Client: My target is the type VI secretion system-associated protein TagF.

Target sequence: MGLYGKLPGYGDFIERNLPQTFVRPWDQWLQQVIAGSRQMLGEHWMDSYLTAPVWRFALSPGCVDDLAWLGIVLPSVDRVGRYFPLTIAVPATASTHVSLSMHCNGDWFRHLQEIGIACLENSPSVDALLEVLAQLNAPVTPLWNIQPHRGPLAGQCLMLSPKPTATDEETDSSPQNASSARPLDLNLMQSLNWNEALLRQQRSSYSLWYAAAGEDGNDVLLSCKGLPQTAGFTAMLTGQWQEYGWNLVI

Starting minibinder: DDDDIDDFFGDKRYYGRVGRVLAKFFLKYAKKYGLTEEEFEKKQRFATRDDSDDDEEEYIEFLKSV

Backbone model:
Amino acid sequence: MGLYGKLPGYGDFIERNLPQTFVRPWDQWLQQVIAGSRQMLGEHWMDSYLTAPVWRFALSPGCVDDLAWLGIVLPSVDRVGRYFPLTIAVPATASTHVSLSMHCNGDWFRHLQEIGIACLENSPSVDALLEVLAQLNAPVTPLWNIQPHRGPLAGQCLMLSPKPTATDEETDSSPQNASSARPLDLNLMQSLNWNEALLRQQRSSYSLWYAAAGEDGNDVLLSCKGLPQTAGFTAMLTGQWQEYGWNLVI
Amino acid sequence: DDDDIDDFFGDKRYYGRVGRVLAKFFLKYAKKYGLTEEEFEKKQRFATRDDSDDDEEEYIEFLKSV
């Protein structure tokens, strides 16, 4: 489990268990988008930073290095009041099914988010934080096992498994009249495979971002090429998606 | 404390635990350095790895300067 950024008990940057191939492009990206968002928001920037959520992320190969990455990033502060986000992350192999990894690790992300928030609340030492993180199980990182066939067509074929037979424990109701006219019924795995295939076809690299809403808002799932640029990151601080160039999908 | 947060930020809502914690740090440091909310926000810095060394004493002196 790797750490990068500021902790409330420390004046210096904290960097643990992360290769420079991650840290350098990640830091460069954060500094660029923080500086840019500060310019875009002016006097409203601080209010937005103070209300920004914890962001869960899944990075494809090519976002920062040639590995996939899973983690969180949250607003943080050092011991004298300088702001910089805290990142907690783990690498995954380049063959990782990034979309499925985002969806299947809900408990891991939740525990990581609680640890990150508790870190701000309690100002632990780096060694204490690393010890707590070491007690977490590794995330599940399923492989992207669909062998690509690069034919001359720019198309995708998803081969659907036959639906499992509903067993005799089937509940009841209505009917039997629809077996030959049944609607298309993609399960979550099939939908995630389709999405992953499209993302890999359309983009050299991509990132997925998730924030759970507070009491009054909606959960947000983001997808973009590479890492979010300045305007996209500004929306992640403000929640003003269309104003900063995101396309809302219903 | 939550009353101090409401007084300092007015009607603004903090919708999560992260926001509440960061607001408490903001209030703590503004009070510690004798700054109003506007003064502290204007003087707030981000740390950068590309500058020479982070210097806490230099930053504290900047916060106290006119």

Consultant: All structures and binding changes here are predictions, not measurements.

Client: Binder F25 rests against target P8 and V77. Does the F25Y design retain less predicted affinity than the start?

Consultant: No, it is predicted to hold more and becomes the incumbent. Y25 keeps both contacts and hydrogen-bonds to the target's L120 backbone, which may help in this starting context.

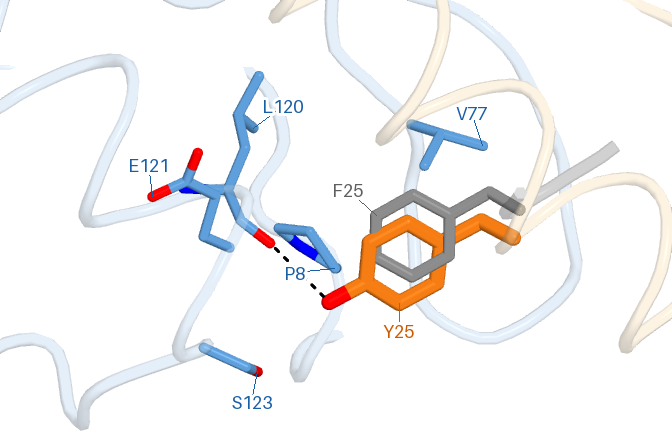
F25Y beside target P8, V77 and L120, with the old side chain gray, the new orange and target residues blue. Only one of the repeated predictions is pictured each time, with dashes for its possible hydrogen bonds; a bond that most other predictions lack is treated as absent in the text.

Client: Good or bad for binding: Y15Q, R17E, L22Y and A47M? On the target, Y15 grazes T51, R17 pairs with E114 and E121, L22 contacts L50 and P75–V77, and A47 meets K6, F13 and Y83.

Consultant: Very bad, by prediction, with no reliable pose. Placing glutamate near two target glutamates may cause repulsion, but no mutation is isolated.

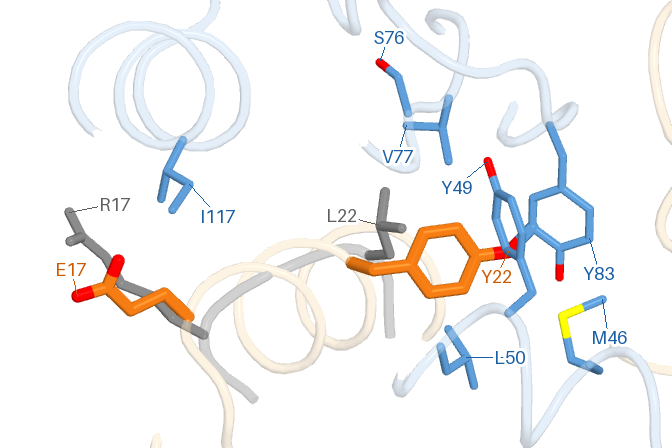
L22Y and R17E with target L50, V77 and I117.

Client: Would ordering Y33D, F46V, A47D and E56T give me a better binder? Y33 skims target V80, F46 touches I34 and Y83, A47 bonds to Y83's backbone, and E56 pairs with R79 and R82.

Consultant: No, expect a far worse one. No dependable pose emerges; losing hydrophobic bulk and salt bridges could both contribute.

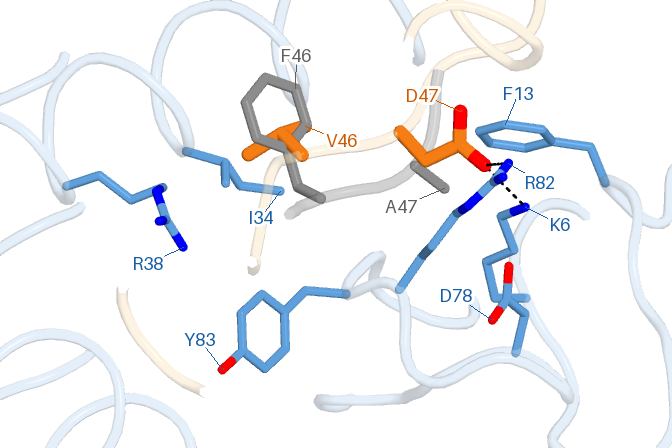
A47D and F46V with target K6, F13, I34 and Y83.

Client: Do V18L, Y29F, F40Y and R45K strengthen or weaken the complex? V18 touches target P75 and I117, Y29 lies along R79–G81, F40 brushes G81, and R45 bonds to Y83's backbone.

Consultant: They strengthen the modelled complex, and all four carry forward. L18 reaches target L74, Y40 hydrogen-bonds to G81 and Y83, and K45 adds R82 contact. F29 keeps its packing but loses a bond to R79's backbone. The longer leucine and new hydroxyl plausibly help, though credit cannot be divided.

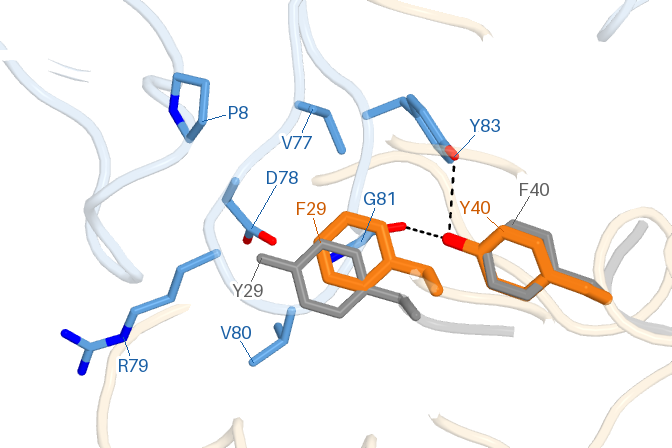
Y29F and F40Y with target R79, V80, G81 and Y83.

Client: Does a design with R13Y, R49H, D51E and Y59D retain less affinity than the incumbent? R13 bonds to target T51 and L237, R49 pairs with E15, and D51 and Y59 touch R82.

Consultant: Yes, it is predicted to retain less. Y13 shifts to target T238 and G239, H49 meets Y4 and F13, and E51 has no stable partner. The lost polar bonds probably outweigh D59's new salt bridge to R82.

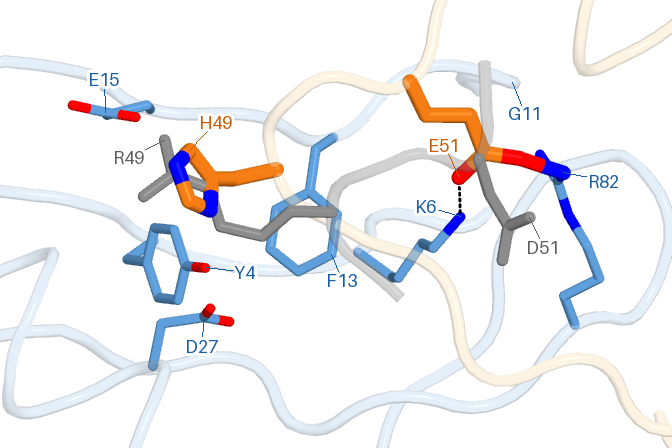
R49H and D51E with target Y4, F13, E15 and R82.

Client: Binder V21 sits against target L120 and E121. Is V21S good or bad for binding?

Consultant: Neither, as computed, so valine stays. Serine touches the same residues, suggesting this position needs little hydrophobic bulk.

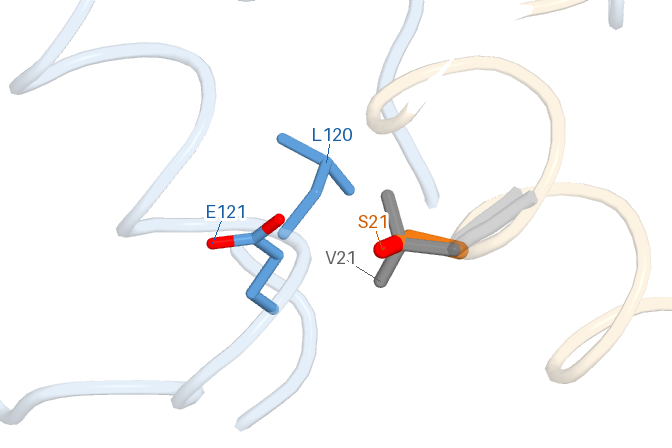
V21S with target L120 and E121.

Client: Would ordering L18V, Y25N, E41A and A47S improve my binder? L18 contacts target L74 and I117; Y25 meets P8, V77 and L120; E41 touches M46; A47 meets K6, F13 and Y83.

Consultant: No, the predicted binder is worse. V18 trades target L74 for P75, N25 makes little contact, A41 keeps M46, and S47 meets Y83 and F84. Reduced reach at binder position 18 is one possible cause.

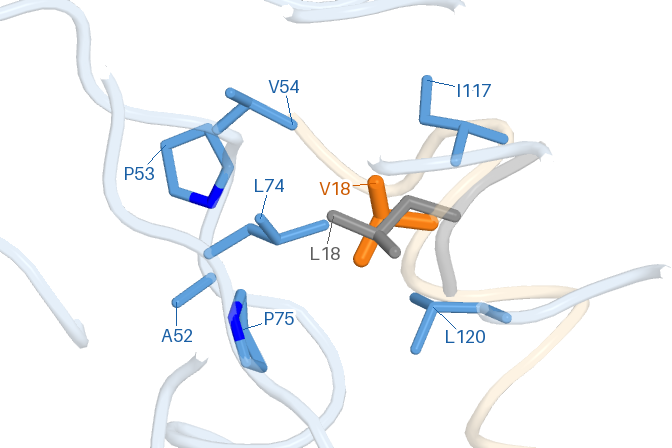
L18V with target L74, P75 and I117.

Client: Do L18V, Y25R and K45R strengthen or weaken the complex? L18 and Y25 have those same partners, while K45 touches target R82 and bonds to Y83's backbone.

Consultant: They weaken it in the prediction. V18 again loses target L74, R25 bonds to L120 and S123, and R45 loses its backbone bond and sits near positively charged R82. Poorer packing and repulsion are both plausible.

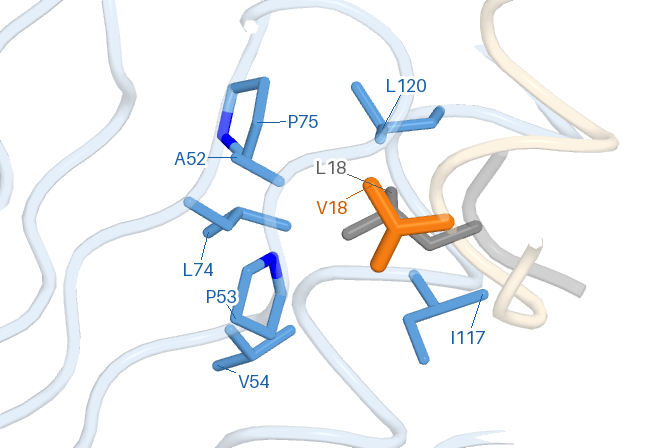
L18V with target P53, L74, P75 and I117.

Client: Does combining G19A, Y25R, F46I and R49P leave less affinity? G19 grazes target L50, Y25 bonds to L120, F46 contacts I34, W45 and Y83–P85, and R49 pairs with E15.

Consultant: No, predicted affinity is about the same, so the incumbent stays. A19 meets target T51, R25 bonds to L120 and S123, I46 contacts I34, R38 and W45, and P49 touches F13 and D27. New contacts may offset the lost salt bridge.

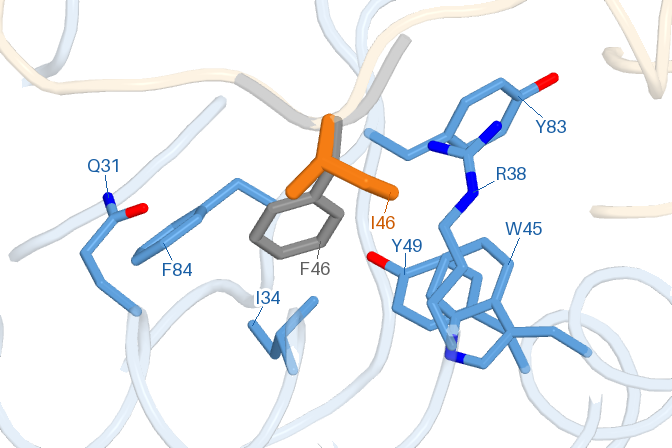
F46I with target I34, R38 and W45.

Client: Good or bad for binding: Y25N alone, replacing the tyrosine that meets target P8, V77 and L120?

Consultant: Neither, by prediction, and tyrosine stays. N25 only brushes target V77 and L120, so the contacts don't explain the tie. Tyrosine's hydrogen bond appears dispensable in this incumbent.

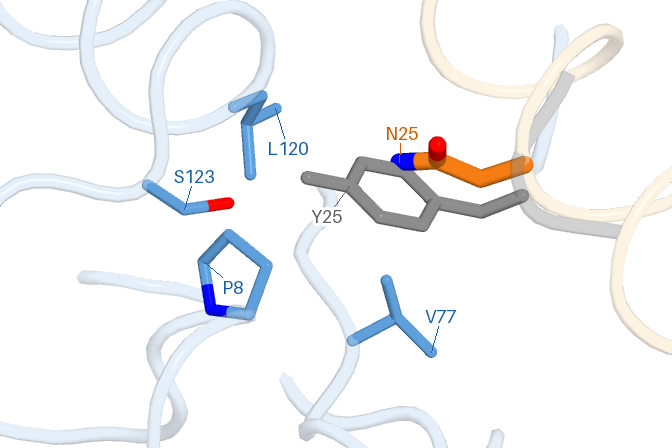
Y25N with target P8, V77 and L120.

Client: Would ordering F8Y, Y25K and F46I give me a better binder? F8 touches target L50, Y25 bonds to L120, and F46 nestles among I34, W45 and Y83–P85.

Consultant: No, expect an equivalent one, leaving the incumbent unchanged. Y8 merely skims target M46, K25 preserves the L120 bond, and I46 meets I34, R38 and W45. These positions seem to tolerate some variation.

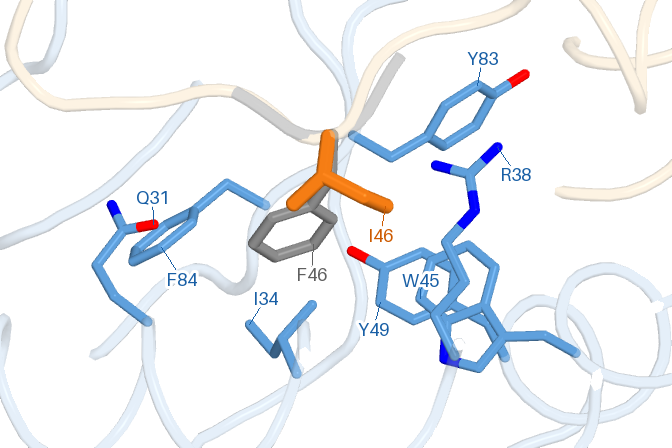
F46I with target I34, W45 and Y83.

Client: Do L22M, F46I and D55N strengthen or weaken the complex? L22 contacts target L50, P75 and L120, F46 sits as before, and D55 hardly reaches R82.

Consultant: They are predicted to strengthen it, making a new incumbent. M22 spans target L50, P75–V77 and Y83, I46 meets I34, R38 and W45, and N55 hydrogen-bonds to R82. Since F46I also appears in neutral designs, flexible methionine or the new bond seems the likelier contributor.

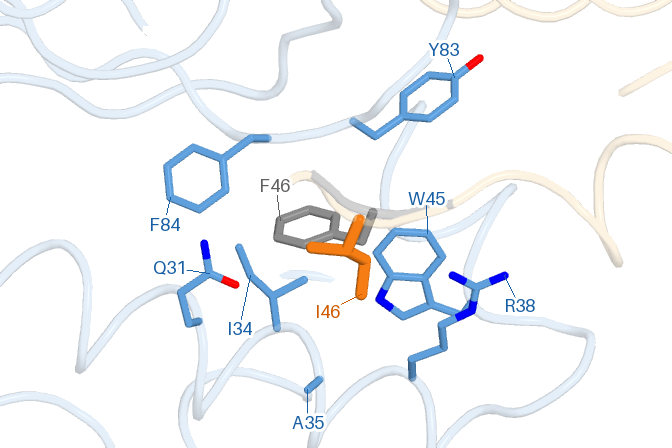
F46I with target I34, A35, R38 and W45.

Client: Does a design with M22F, K42R, D51E and E56A retain less affinity? M22 occupies that patch, K42 grazes target R38, D51 pairs with R82, and E56 with R79.

Consultant: Yes, far less, as modelled. F22 swaps target Y83 for L120, and R42 finds no lasting partner. E51 and A56 keep some contact but lose both salt bridges, a likely cost beside the target's arginines.

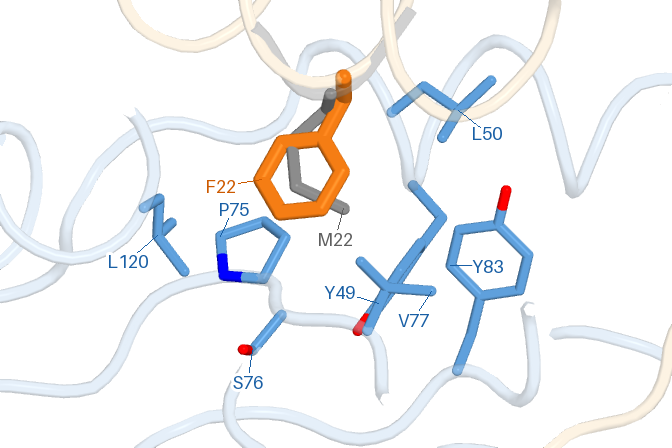
M22F with target L50, P75, Y83 and L120.

Client: Good or bad for binding: K12I, R17A and E56Q? K12 brushes target D47, R17 pairs with E114 and E121, and E56 with R79.

Consultant: Very bad, the prediction says, and no trustworthy pose results. Neutralizing two salt-bridging residues may be responsible.

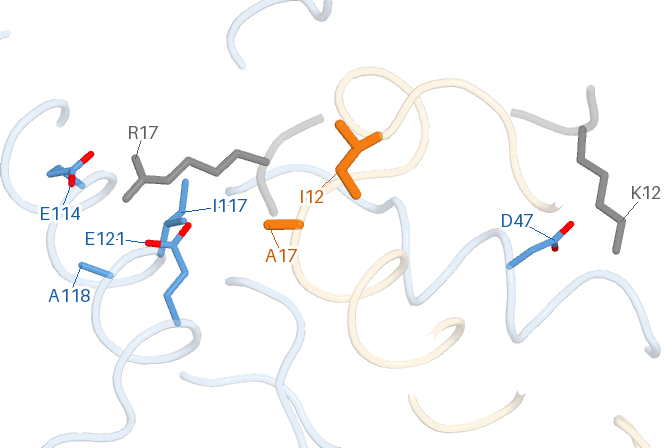
R17A and K12I overlaid on the incumbent's pose, with target D47, E114 and E121.

Client: Would ordering R13K, A47R, N55S and E56K improve my binder? R13 bonds to target T51 and L237, A47 to Q31 and Y83, and N55 to R82; E56 pairs with R79.

Consultant: No, expect a far worse binder. K13 loses target L237, and S55 scarcely reaches R82. R47 and K56 bring positive charges beside target R82 and R79, probably repelling them.

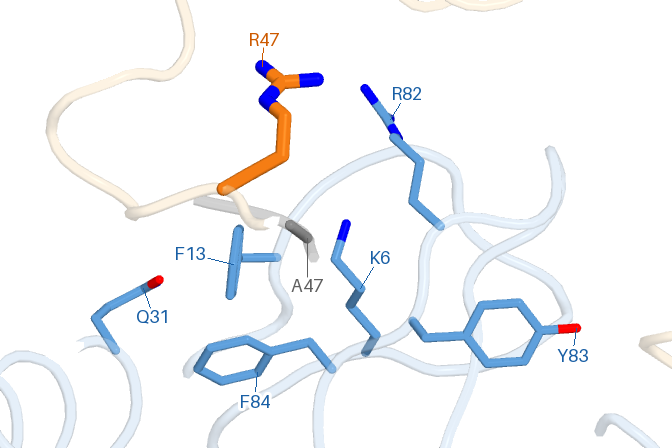
A47R with target Q31, R82 and Y83.

Client: Which design is best overall?

Consultant: The incumbent carrying V18L, L22M, F25Y, Y29F, F40Y, R45K, F46I and D55N. It is predicted to bind far better than the start, with a confidently modelled interface.

Its sequence: DDDDIDDFFGDKRYYGRLGRVMAKYFLKFAKKYGLTEEEYEKKQKIATRDDSDDNEEEYIEFLKSV

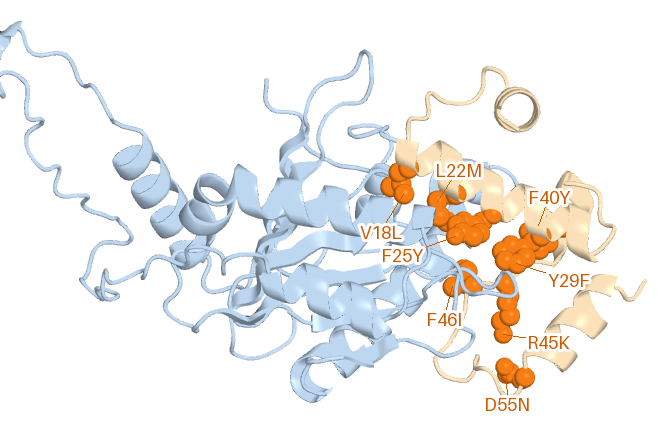
The final complex, with the target pale blue, the binder pale orange and mutated side chains as orange spheres.

Client: What does this target want from a binder?

Consultant: The predictions favor hydrophobic packing flanked by matched charges. On the binder's second helix, that means leucine at 18 reaching target L74, methionine at 22 between L50 and Y83, and an aromatic ring at 29 along R79–G81. Binder Y40 and the backbones of 45 and 47 hydrogen-bond to target Y83, while isoleucine or phenylalanine at 46 covers I34 and W45.

They also favor binder R17 facing target E114 and E121, R13 bonding to T51, and D51, N55 and E56 engaging the target's R79 and R82. Binder positions 21 and 25 are more forgiving.

Avoid removing or reversing the charges at binder positions 17 and 56, replacing the small alanine at 47, or shortening leucine 18. Every design doing so fares worse in prediction, although each carries other mutations, so the individual blame remains an inference.